Interviewer: The target is an HTH arsR-type domain-containing protein from Bacillus: MLRAFDLDIGFYTENIKVLELLGNPTRLSMVCKLITYGSLSVSDLSKKTKIPEDLIVQHLRKLTSGNIVISERMGKRLYCRIKDDKTIEIIKVLRLLS

The starting binder is an antibody Fv: VH: EVQLVQSGAEVKKPGSSVKVSCKASGGSFSDSAISWVRQAPGQGLEWMGGIKIFLNKTNYAQKFQGRVTITADESTSTAYMELSSLRSEDTAVYYCARRRTSGQIDFYSWGQGTLVTVSS VL: NFMLTQPHSVSESPGKTVTISCTRSSGKEITGYLYWYQQRPGSAPTTVIYRAFFRPSGVPDRFSGSIDSSSNSASLTISGLKTEDEADYYCQSYDVILSIIVFGGGTKLTVL

The two are predicted to dock like this:
């Protein structure tokens, strides 16, 4: 009967990382603003969240390494957006968008 | 390369229904979203509705709610749009268009269009 | 439920610059969910600007996009106009909460 309890831990690892990254109030606030506005520069994200730019950059590195956020440069500005619709759907289900 | 091939032109009578097909090739069909956009002669683009294949979730423009049904068949990589209770105002070219579901909401691939003519 | 308003037509001479506006109704802020399409007669539309500012590969750099928050509008700017730029241009936006798509009414660009 071992097959009834054949849990694939590797199956959950990627999704657990996403939940851990979203489980921070600073990162969650940033994610919600990026979803609402579609794309924001670091400066605009700081203004919209009222979080200092140096903290924005720290948390963006984590969100980027976890494949939640993707960045694209335009001129001297760096623009960020949410990478995939699954994150957007999670935030919508949690009713965190006004 | 992503391609969308639509079914051929149709002539319909008022009050009838039309079902247009849109067969996709290239890319992952299940990871995409398909919308239907129509264009009456000399007029602009009008979004009718769409389906997120992965989620099997449809959304319709209010104007078409109750008259349009959008479906997809993953086994054939084909999306369908059915418009019922046709009127002469429904004469248009109907496009299917594919967008990314990776947070980028542009229509990057369009079908060739299907002319539907509604006349008595 | 919002509308996107574009001028019906614009015209300009080859080599000059034209700007096509796209204004959002309903009192909510225009967002980076803003896309521009070019459509030539008898053809399906093609993307010239995505996410308000960016060009797809193959689109000439004389096409650019911008947002003006004070007028709640977006703009497509085409510099160095060529006769091949004569087409209809549509803006498109997206309501992320309702998952609905809205097109502007379209702008006919004539290159004299």
């Amino acid at each position: 009967m071992l097959r009834a309890f054949d849990l694939d831990i590797g199956f959950y690892t990627e999704n657990i990382k996403v939940l851990e990254l979203l489980g921070n109030p600073t990162r969650l606030s940033m994610v919600c603003k990026l979803i609402t506005y579609g794309s924001l520069s670091v400066s605009d994200l700081s203004k919209k969240t009222k979080i200092p730019e140096d903290l924005i950059v720290q948390h963006l590195r984590k969100l980027t390494s976890g494949n939640i956020v993707i960045s694209e440069r335009m001129g001297k500005r760096l623009y960020c957006r949410i990478k995939d619709d699954k994150t957007i759907e999670i935030i919508k289900v949690l009713r965190l968008l006004s | 390369e992503v391609q969308l091939v639509q079914s051929g032109a149709e002539v319909k009578k008022p009050g009838s229904s039309v079902k247009v097909s849109c067969k996709a090739s290239g890319g992952s069909f299940s990871d995409s979203a398909i919308s239907w956009v129509r264009q009456a002669p000399g007029q602009g683009l009008e979004w009718m509705g769409g389906i997120k294949i992965f989620l099997n979730k449809t959304n319709y423009a209010q104007k078409f709610q109750g008259r349009v049904t959008i479906t997809a068949d993953e086994s054939t990589s084909t999306a369908y749009m059915e418009l019922s209770s046709l009127r002469s105002e429904d004469t248009a070219v109907y496009y299917c268009a594919r967008r990314r579901t990776s947070g980028q909401i542009d229509f990057y691939s369009w079908g060739q269009g299907t002319l539907v003519t509604v006349s008595s | 439920n919002f509308m996107l308003t574009q001028p019906h037509s614009v015209s300009e001479s080859p080599g000059k610059t034209v700007t096509i506006s796209c204004t959002r109704s309903s009192g909510k802020e225009i967002t980076g969910y803003l896309y521009w399409y070019q459509q030539r007669p008898g053809s399906a539309p093609t993307t010239v600007i995505y996410r308000a500012f960016f060009r797809p590969s193959g689109v000439p750099d004389r096409f650019s996009g911008s947002i003006d928050s004070s007028s709640n509008s977006a703009s497509l700017t085409i510099s160095g106009l060529k006769t091949e730029d004569e087409a209809d241009y549509y803006c498109q936006s997206y309501d992320v909460i309702l998952s609905i798509i809205v097109f502007g009414g379209g702008t006919k660009l004539t290159v004299l």

Where do they meet?

Designer: All structures and binding effects here are computed, not measured. Numbering is sequential along each chain; binder residues carry VH or VL, and unlabelled ones are the target's. VH faces a charged patch comprising Arg81, Asp85, Glu89 and Lys92. VL covers a helix end, Ile35 to Gly38, and a strand surface bearing Glu72, Met74 and Tyr79, and also reaches Lys92.

Interviewer: What does VH Leu55→Arg/VL Tyr33→Asn do?

Designer: Predicted binding is much weaker, so the start remains the incumbent, our running best. There, VH Leu55 rests against Glu89, while VL Tyr33 hydrogen-bonds to the Ile35 backbone and covers Ile35, Tyr37 and Gly38. The mutant cannot be placed reliably, leaving its contacts unknown.

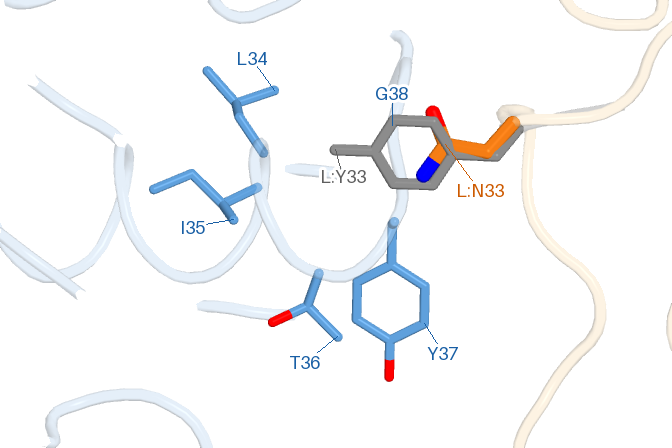
VL Tyr33→Asn beside target Ile35 and Tyr37, with the old side chain gray, the new one orange and target residues blue. Only one of the repeated predictions is pictured each time, with dashes for its possible hydrogen bonds; the text follows the consensus of the predictions, so the two can differ.

Interviewer: And VH Ser102→Trp/VL Phe53→Val?

Designer: The predicted effect is negative. VH Trp102, in CDR-H3, lies against Asp84, Asp85 and Lys86 but gives up a backbone hydrogen bond to Arg81. VL Val53 still meets Met74 and Tyr79. Either the lost bond or valine's smaller surface could be responsible.

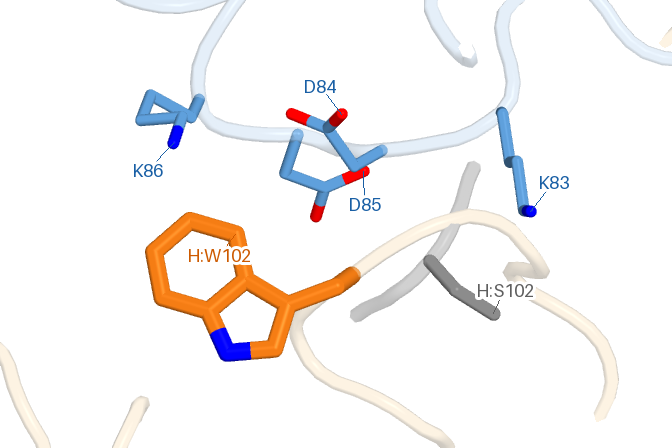
VH Ser102→Trp near target Asp84, Asp85 and Lys86.

Interviewer: What about VL Phe53→Leu/VL Phe54→Asn?

Designer: This CDR-L2 pair is predicted to destabilize the complex. Both original rings touch Met74 and Tyr79, and VL Phe54 also reaches Glu72. VL Leu53 keeps only Tyr79, VL Asn54 only Met74, and VL Tyr50 loses its hydrogen bond to Glu72. These strands seem to need broad nonpolar cover.

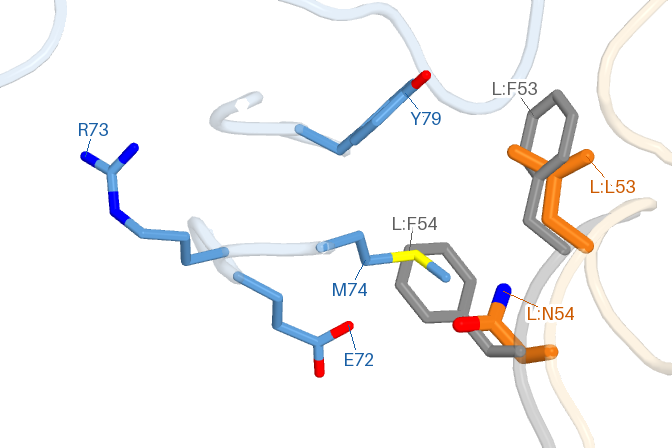
VL Phe53→Leu/VL Phe54→Asn with target Glu72, Met74 and Tyr79.

Interviewer: How does VH Ser102→Asp/VL Tyr33→Asn fare?

Designer: It is less likely to bind, by the model. VH Asp102 keeps the backbone bond to Arg81 and adds a salt bridge, but VL Asn33 only grazes the helix end and lacks the bond to Ile35. Asparagine is probably too short to replace the ring.

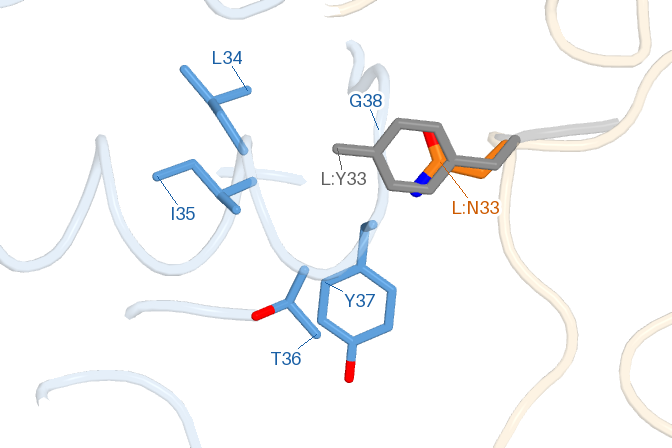
VL Tyr33→Asn alongside target Leu34 through Gly38.

Interviewer: And VL Lys28→Gly/VL Phe53→Ile?

Designer: Predicted binding is stronger, and this mutant becomes the incumbent. The contacts do not explain why: VL position 28 has no lasting partner before or after, and VL Ile53 sits against Met74 and Tyr79 as phenylalanine does.

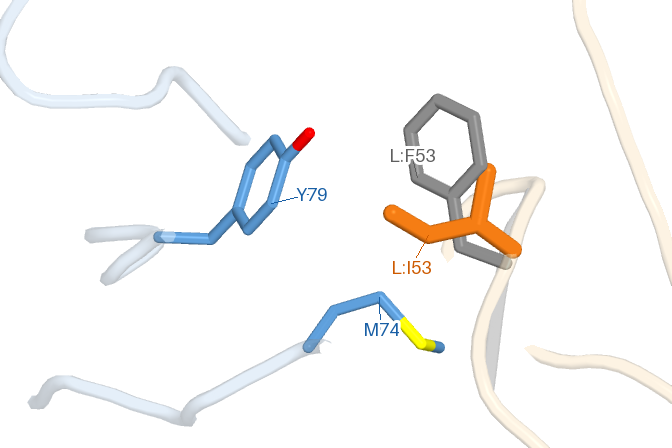
VL Phe53→Ile beside target Met74 and Tyr79.

Interviewer: What comes of VL Arg51→Lys/VL Ser99→Thr?

Designer: It is predicted to weaken binding greatly, and no dependable arrangement emerges. In the incumbent, VL Arg51 hydrogen-bonds to Ser39, forms a salt bridge with Glu72 and lies against Arg81, while VL Ser99 bonds to Lys92. Lysine may miss arginine's flat, multiply bonding head, or threonine's methyl may crowd its site.

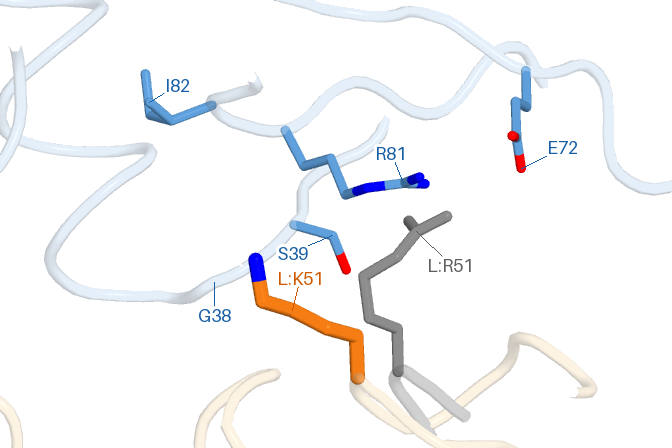
VL Arg51→Lys among target Ser39, Glu72 and Arg81.

Interviewer: And VH Gln104→Asp/VL Tyr33→Thr?

Designer: The predicted effect is strongly negative, with no trustworthy structure to inspect. VH Gln104 only brushes Arg81, whereas VL Tyr33 both covers and bonds to the helix end, so losing tyrosine is the likelier cause.

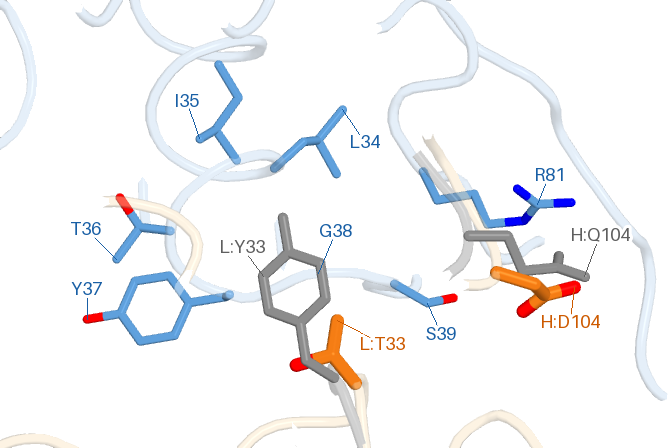
VH Gln104→Asp/VL Tyr33→Thr with target Ile35, Tyr37 and Arg81.

Interviewer: How about VH Arg99→Asn/VL Ile53→Trp?

Designer: Predicted binding is about unchanged, so the incumbent stays. The VH Arg99 salt bridge to Asp85 disappears, along with backbone bonds from VH Thr101 and VH Ser102, but VH Lys52 now pairs with Asp85. VL Trp53 keeps Tyr79 and trades Met74 for Ser39. Gains and losses may cancel.

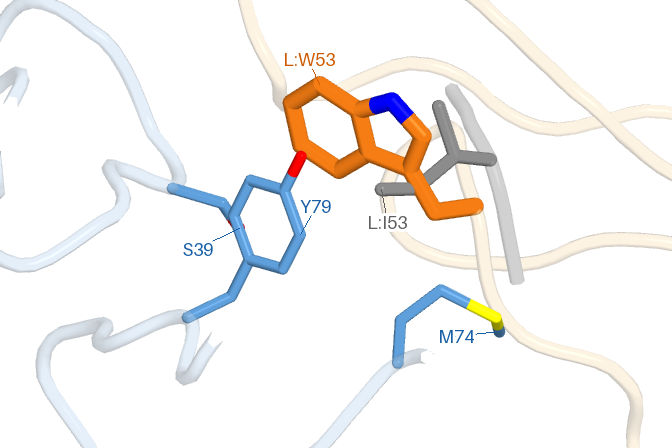
VL Ile53→Trp near target Ser39, Met74 and Tyr79.

Interviewer: What does VH Thr101→Arg/VL Tyr33→Glu give?

Designer: A mutant far less likely to bind, by the model, which cannot settle on a placement. VH Thr101 normally nestles against Asp85, bonding backbone to backbone. Arginine might disrupt that fit, and glutamate probably suits the nonpolar Ile35 less than tyrosine does.

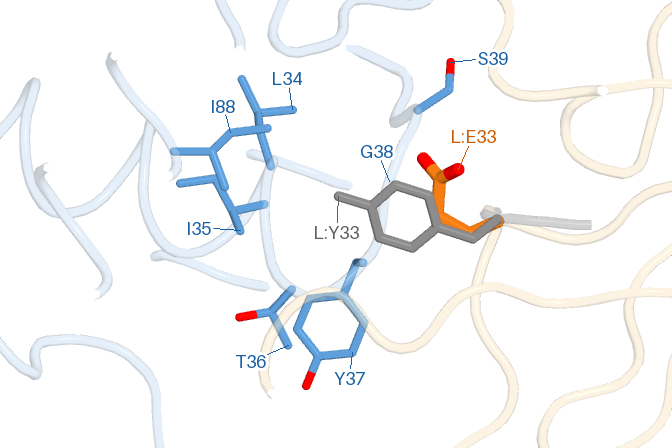
VL Tyr33→Glu near target Ile35, Tyr37 and Ile88.

Interviewer: And VH Arg99→Lys/VL Tyr33→Phe?

Designer: This is predicted to destabilize the complex severely. VH Lys99 keeps the Asp85 salt bridge, though VH Thr101 loses its packing there and VH Ser102 its bond to Arg81. VL Phe33 exchanges Tyr37 for Ile88 and, lacking a hydroxyl, cannot bond to the Ile35 backbone. That hydroxyl may matter greatly, but the paired mutation prevents certainty.

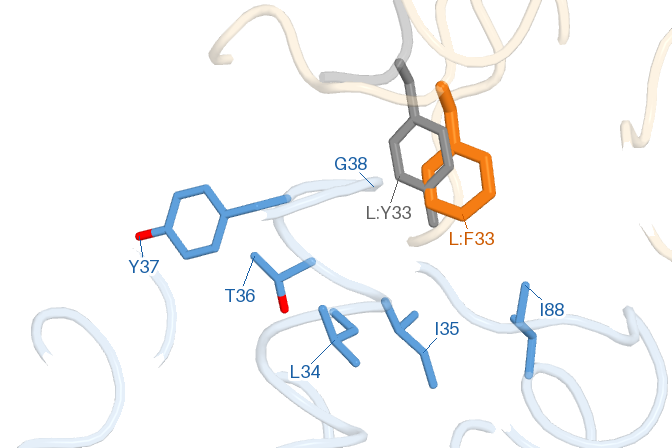
VL Tyr33→Phe with target Ile35, Gly38 and Ile88.

Interviewer: What about VH Gln104→Asp/VL Gly32→Ala?

Designer: The predicted effect is positive, and both mutations are carried forward. VH Asp104 turns a glancing contact with Arg81 into a salt bridge. VL Ala32 retains the backbone bond to Tyr37 and, with an added methyl, touches Ser39. Either could help. Aspartate's acceptance here also points to VL Thr33 as the problem in their earlier pairing.

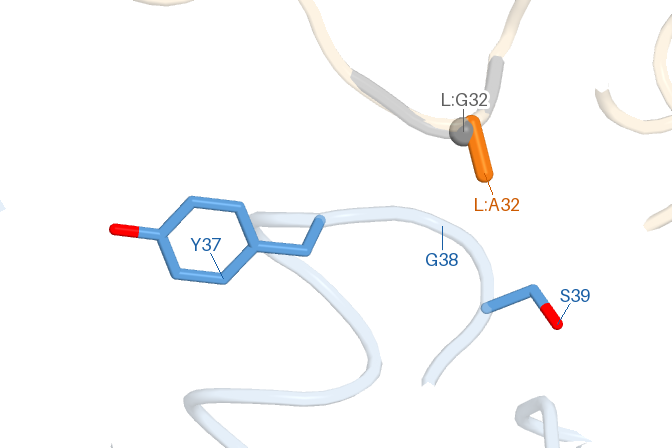
VL Gly32→Ala beside target Tyr37, Gly38 and Ser39.

Interviewer: How does VH Arg99→Asn/VL Tyr33→Arg compare?

Designer: Predicted binding is weaker. VL Arg33 still bonds to the Ile35 backbone and touches Gly38, but no longer covers Ile35 or Tyr37, while VH Asn99 drops the Asp85 salt bridge. Since that asparagine also appears in a neutral mutant, the missing ring is the stronger suspect.

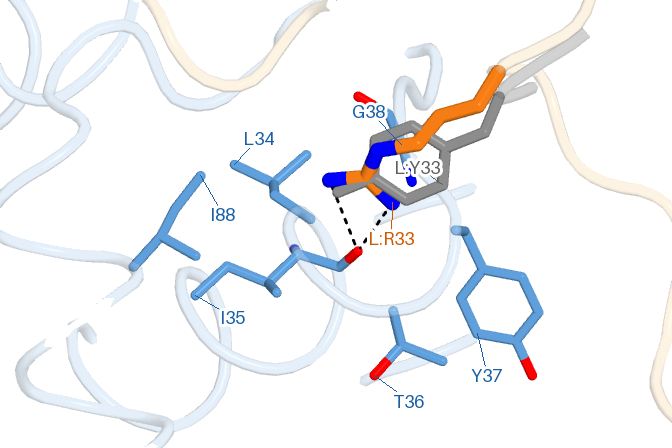
VL Tyr33→Arg near target Ile35, Tyr37 and Gly38.

Interviewer: And VH Ser30→Arg/VH Lys52→Asn?

Designer: Together they are predicted to stabilize the complex, giving a new incumbent. VH Lys52 pairs with Glu89 but sits near the like-charged Lys92; VH Asn52 instead hydrogen-bonds to Asp85, plausibly easing repulsion. At Arg81, VH Asp104 swaps its salt bridge for a backbone bond, and VH Asp106 gains packing. VH position 30 has no regular contact either way, though it could act indirectly.

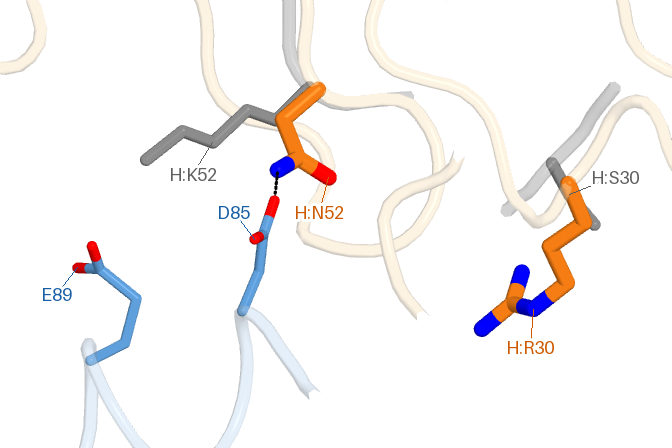
VH Ser30→Arg/VH Lys52→Asn with target Asp85 and Glu89.

Interviewer: What does VL Ile53→Val/VL Phe54→His do?

Designer: It is predicted to weaken binding sharply. VL Val53 keeps both partners, while VL His54 retains Glu72 and Tyr79 but loses Met74, whose nonpolar side chain probably prefers phenylalanine. Elsewhere, VH Phe54 leaves Lys86, and salt bridges gained at Arg81 and Lys48 apparently do not compensate.

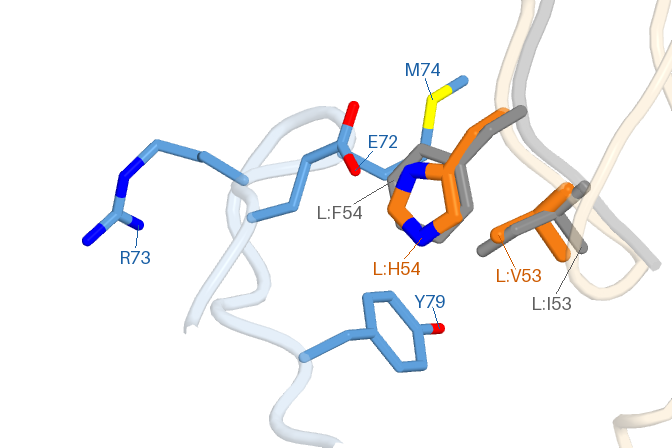
VL Ile53→Val/VL Phe54→His beside target Glu72, Met74 and Tyr79.

Interviewer: And VH Arg100→Ser/VL Ile53→Phe?

Designer: By the model, this mutant is less likely to bind. Contacts offer no explanation: VH position 100 has no stable partner, and VL position 53 keeps Met74 and Tyr79. The result agrees with the earlier gain involving VL Ile53, though neither comparison isolates it.

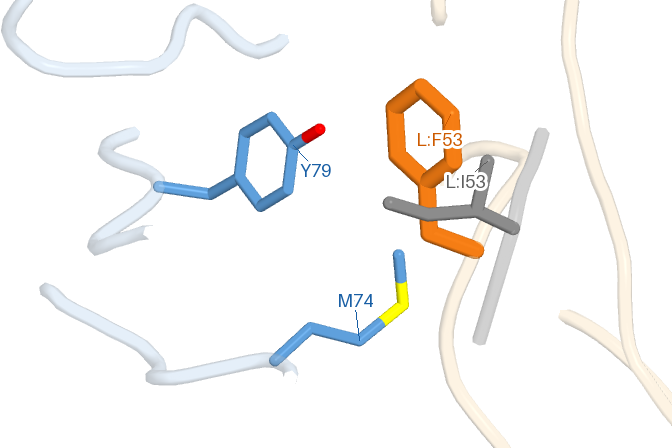
VL Ile53→Phe with target Met74 and Tyr79.

Interviewer: How about VH Arg99→Leu/VH Asp104→Asn?

Designer: The predicted effect is negative. Asp85 loses its salt bridge to VH Arg99 and its contacts with VH Thr101. VH Asn104 rests against Arg81 without the former backbone bond. Removing both complementary charges probably loosens CDR-H3.

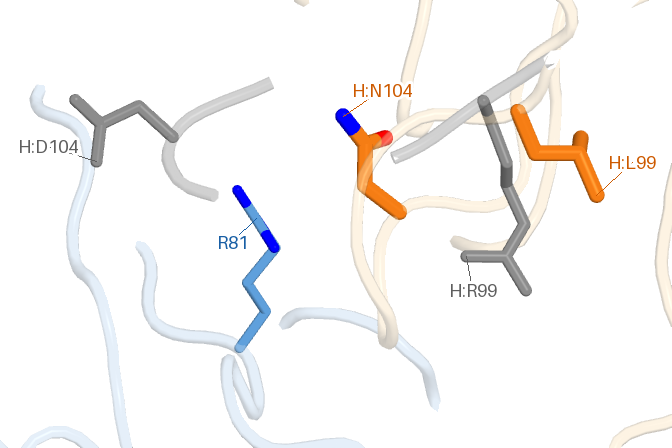
VH Arg99→Leu/VH Asp104→Asn with target Arg81, the old binder overlaid on the new pose.

Interviewer: And VH Thr58→Ala/VH Asp104→Arg?

Designer: Predicted binding is weaker. VH position 58 has no persistent contact in either form. VH Arg104 merely skims Arg81, without the backbone bond, and VH Asp106 loses its packing and salt bridge there. Repulsion between the arginines is a reasonable explanation.

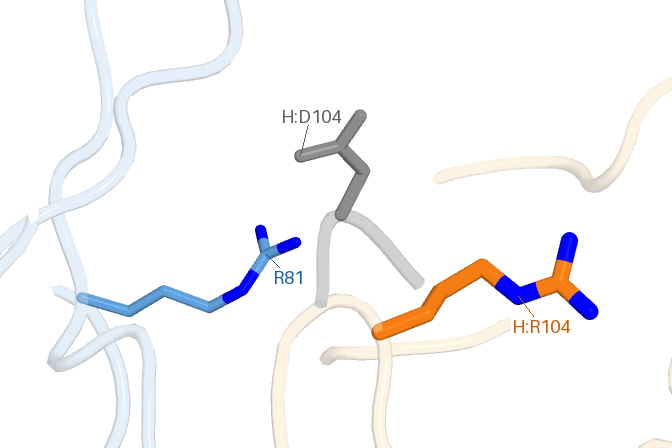
VH Asp104→Arg with target Arg81, the old binder overlaid on the new pose.

Interviewer: Which design is best overall?

Designer: The one combining VH Ser30→Arg/VH Lys52→Asn/VH Gln104→Asp with VL Lys28→Gly/VL Gly32→Ala/VL Phe53→Ile. Its predicted binding is much stronger than the start's, with a confidently modelled interface: VH: EVQLVQSGAEVKKPGSSVKVSCKASGGSFRDSAISWVRQAPGQGLEWMGGINIFLNKTNYAQKFQGRVTITADESTSTAYMELSSLRSEDTAVYYCARRRTSGDIDFYSWGQGTLVTVSS VL: NFMLTQPHSVSESPGKTVTISCTRSSGGEITAYLYWYQQRPGSAPTTVIYRAIFRPSGVPDRFSGSIDSSSNSASLTISGLKTEDEADYYCQSYDVILSIIVFGGGTKLTVL

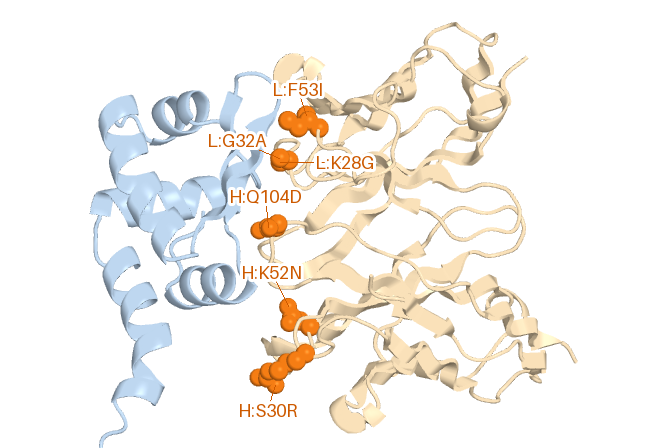
The whole final complex, target pale blue and binder pale orange, with side chains that differ from the start as orange spheres.

Interviewer: What does this target want from a binder?

Designer: At the helix end, the predictions favor VL Tyr33, which offers both a ring for packing and a hydroxyl for the Ile35 backbone, beside a small VL Ala32. Over Met74 and Tyr79 they favor nonpolar cover from VL Ile53 and VL Phe54. They also favor keeping VL Arg51 near Arg81 and VL Ser99 bonded to Lys92.

On the charged patch, they favor neutral, polar VH Asn52 and positive VH Arg99 toward Asp85, with VH Thr101 against its backbone, and acidic VH Asp104 and VH Asp106 around Arg81.

They disfavor replacing VL Tyr33, making VL position 54 polar, or putting positive charge at VH position 104. A new salt bridge guarantees no predicted gain, and because the mutations come in pairs, each single-position preference remains an inference.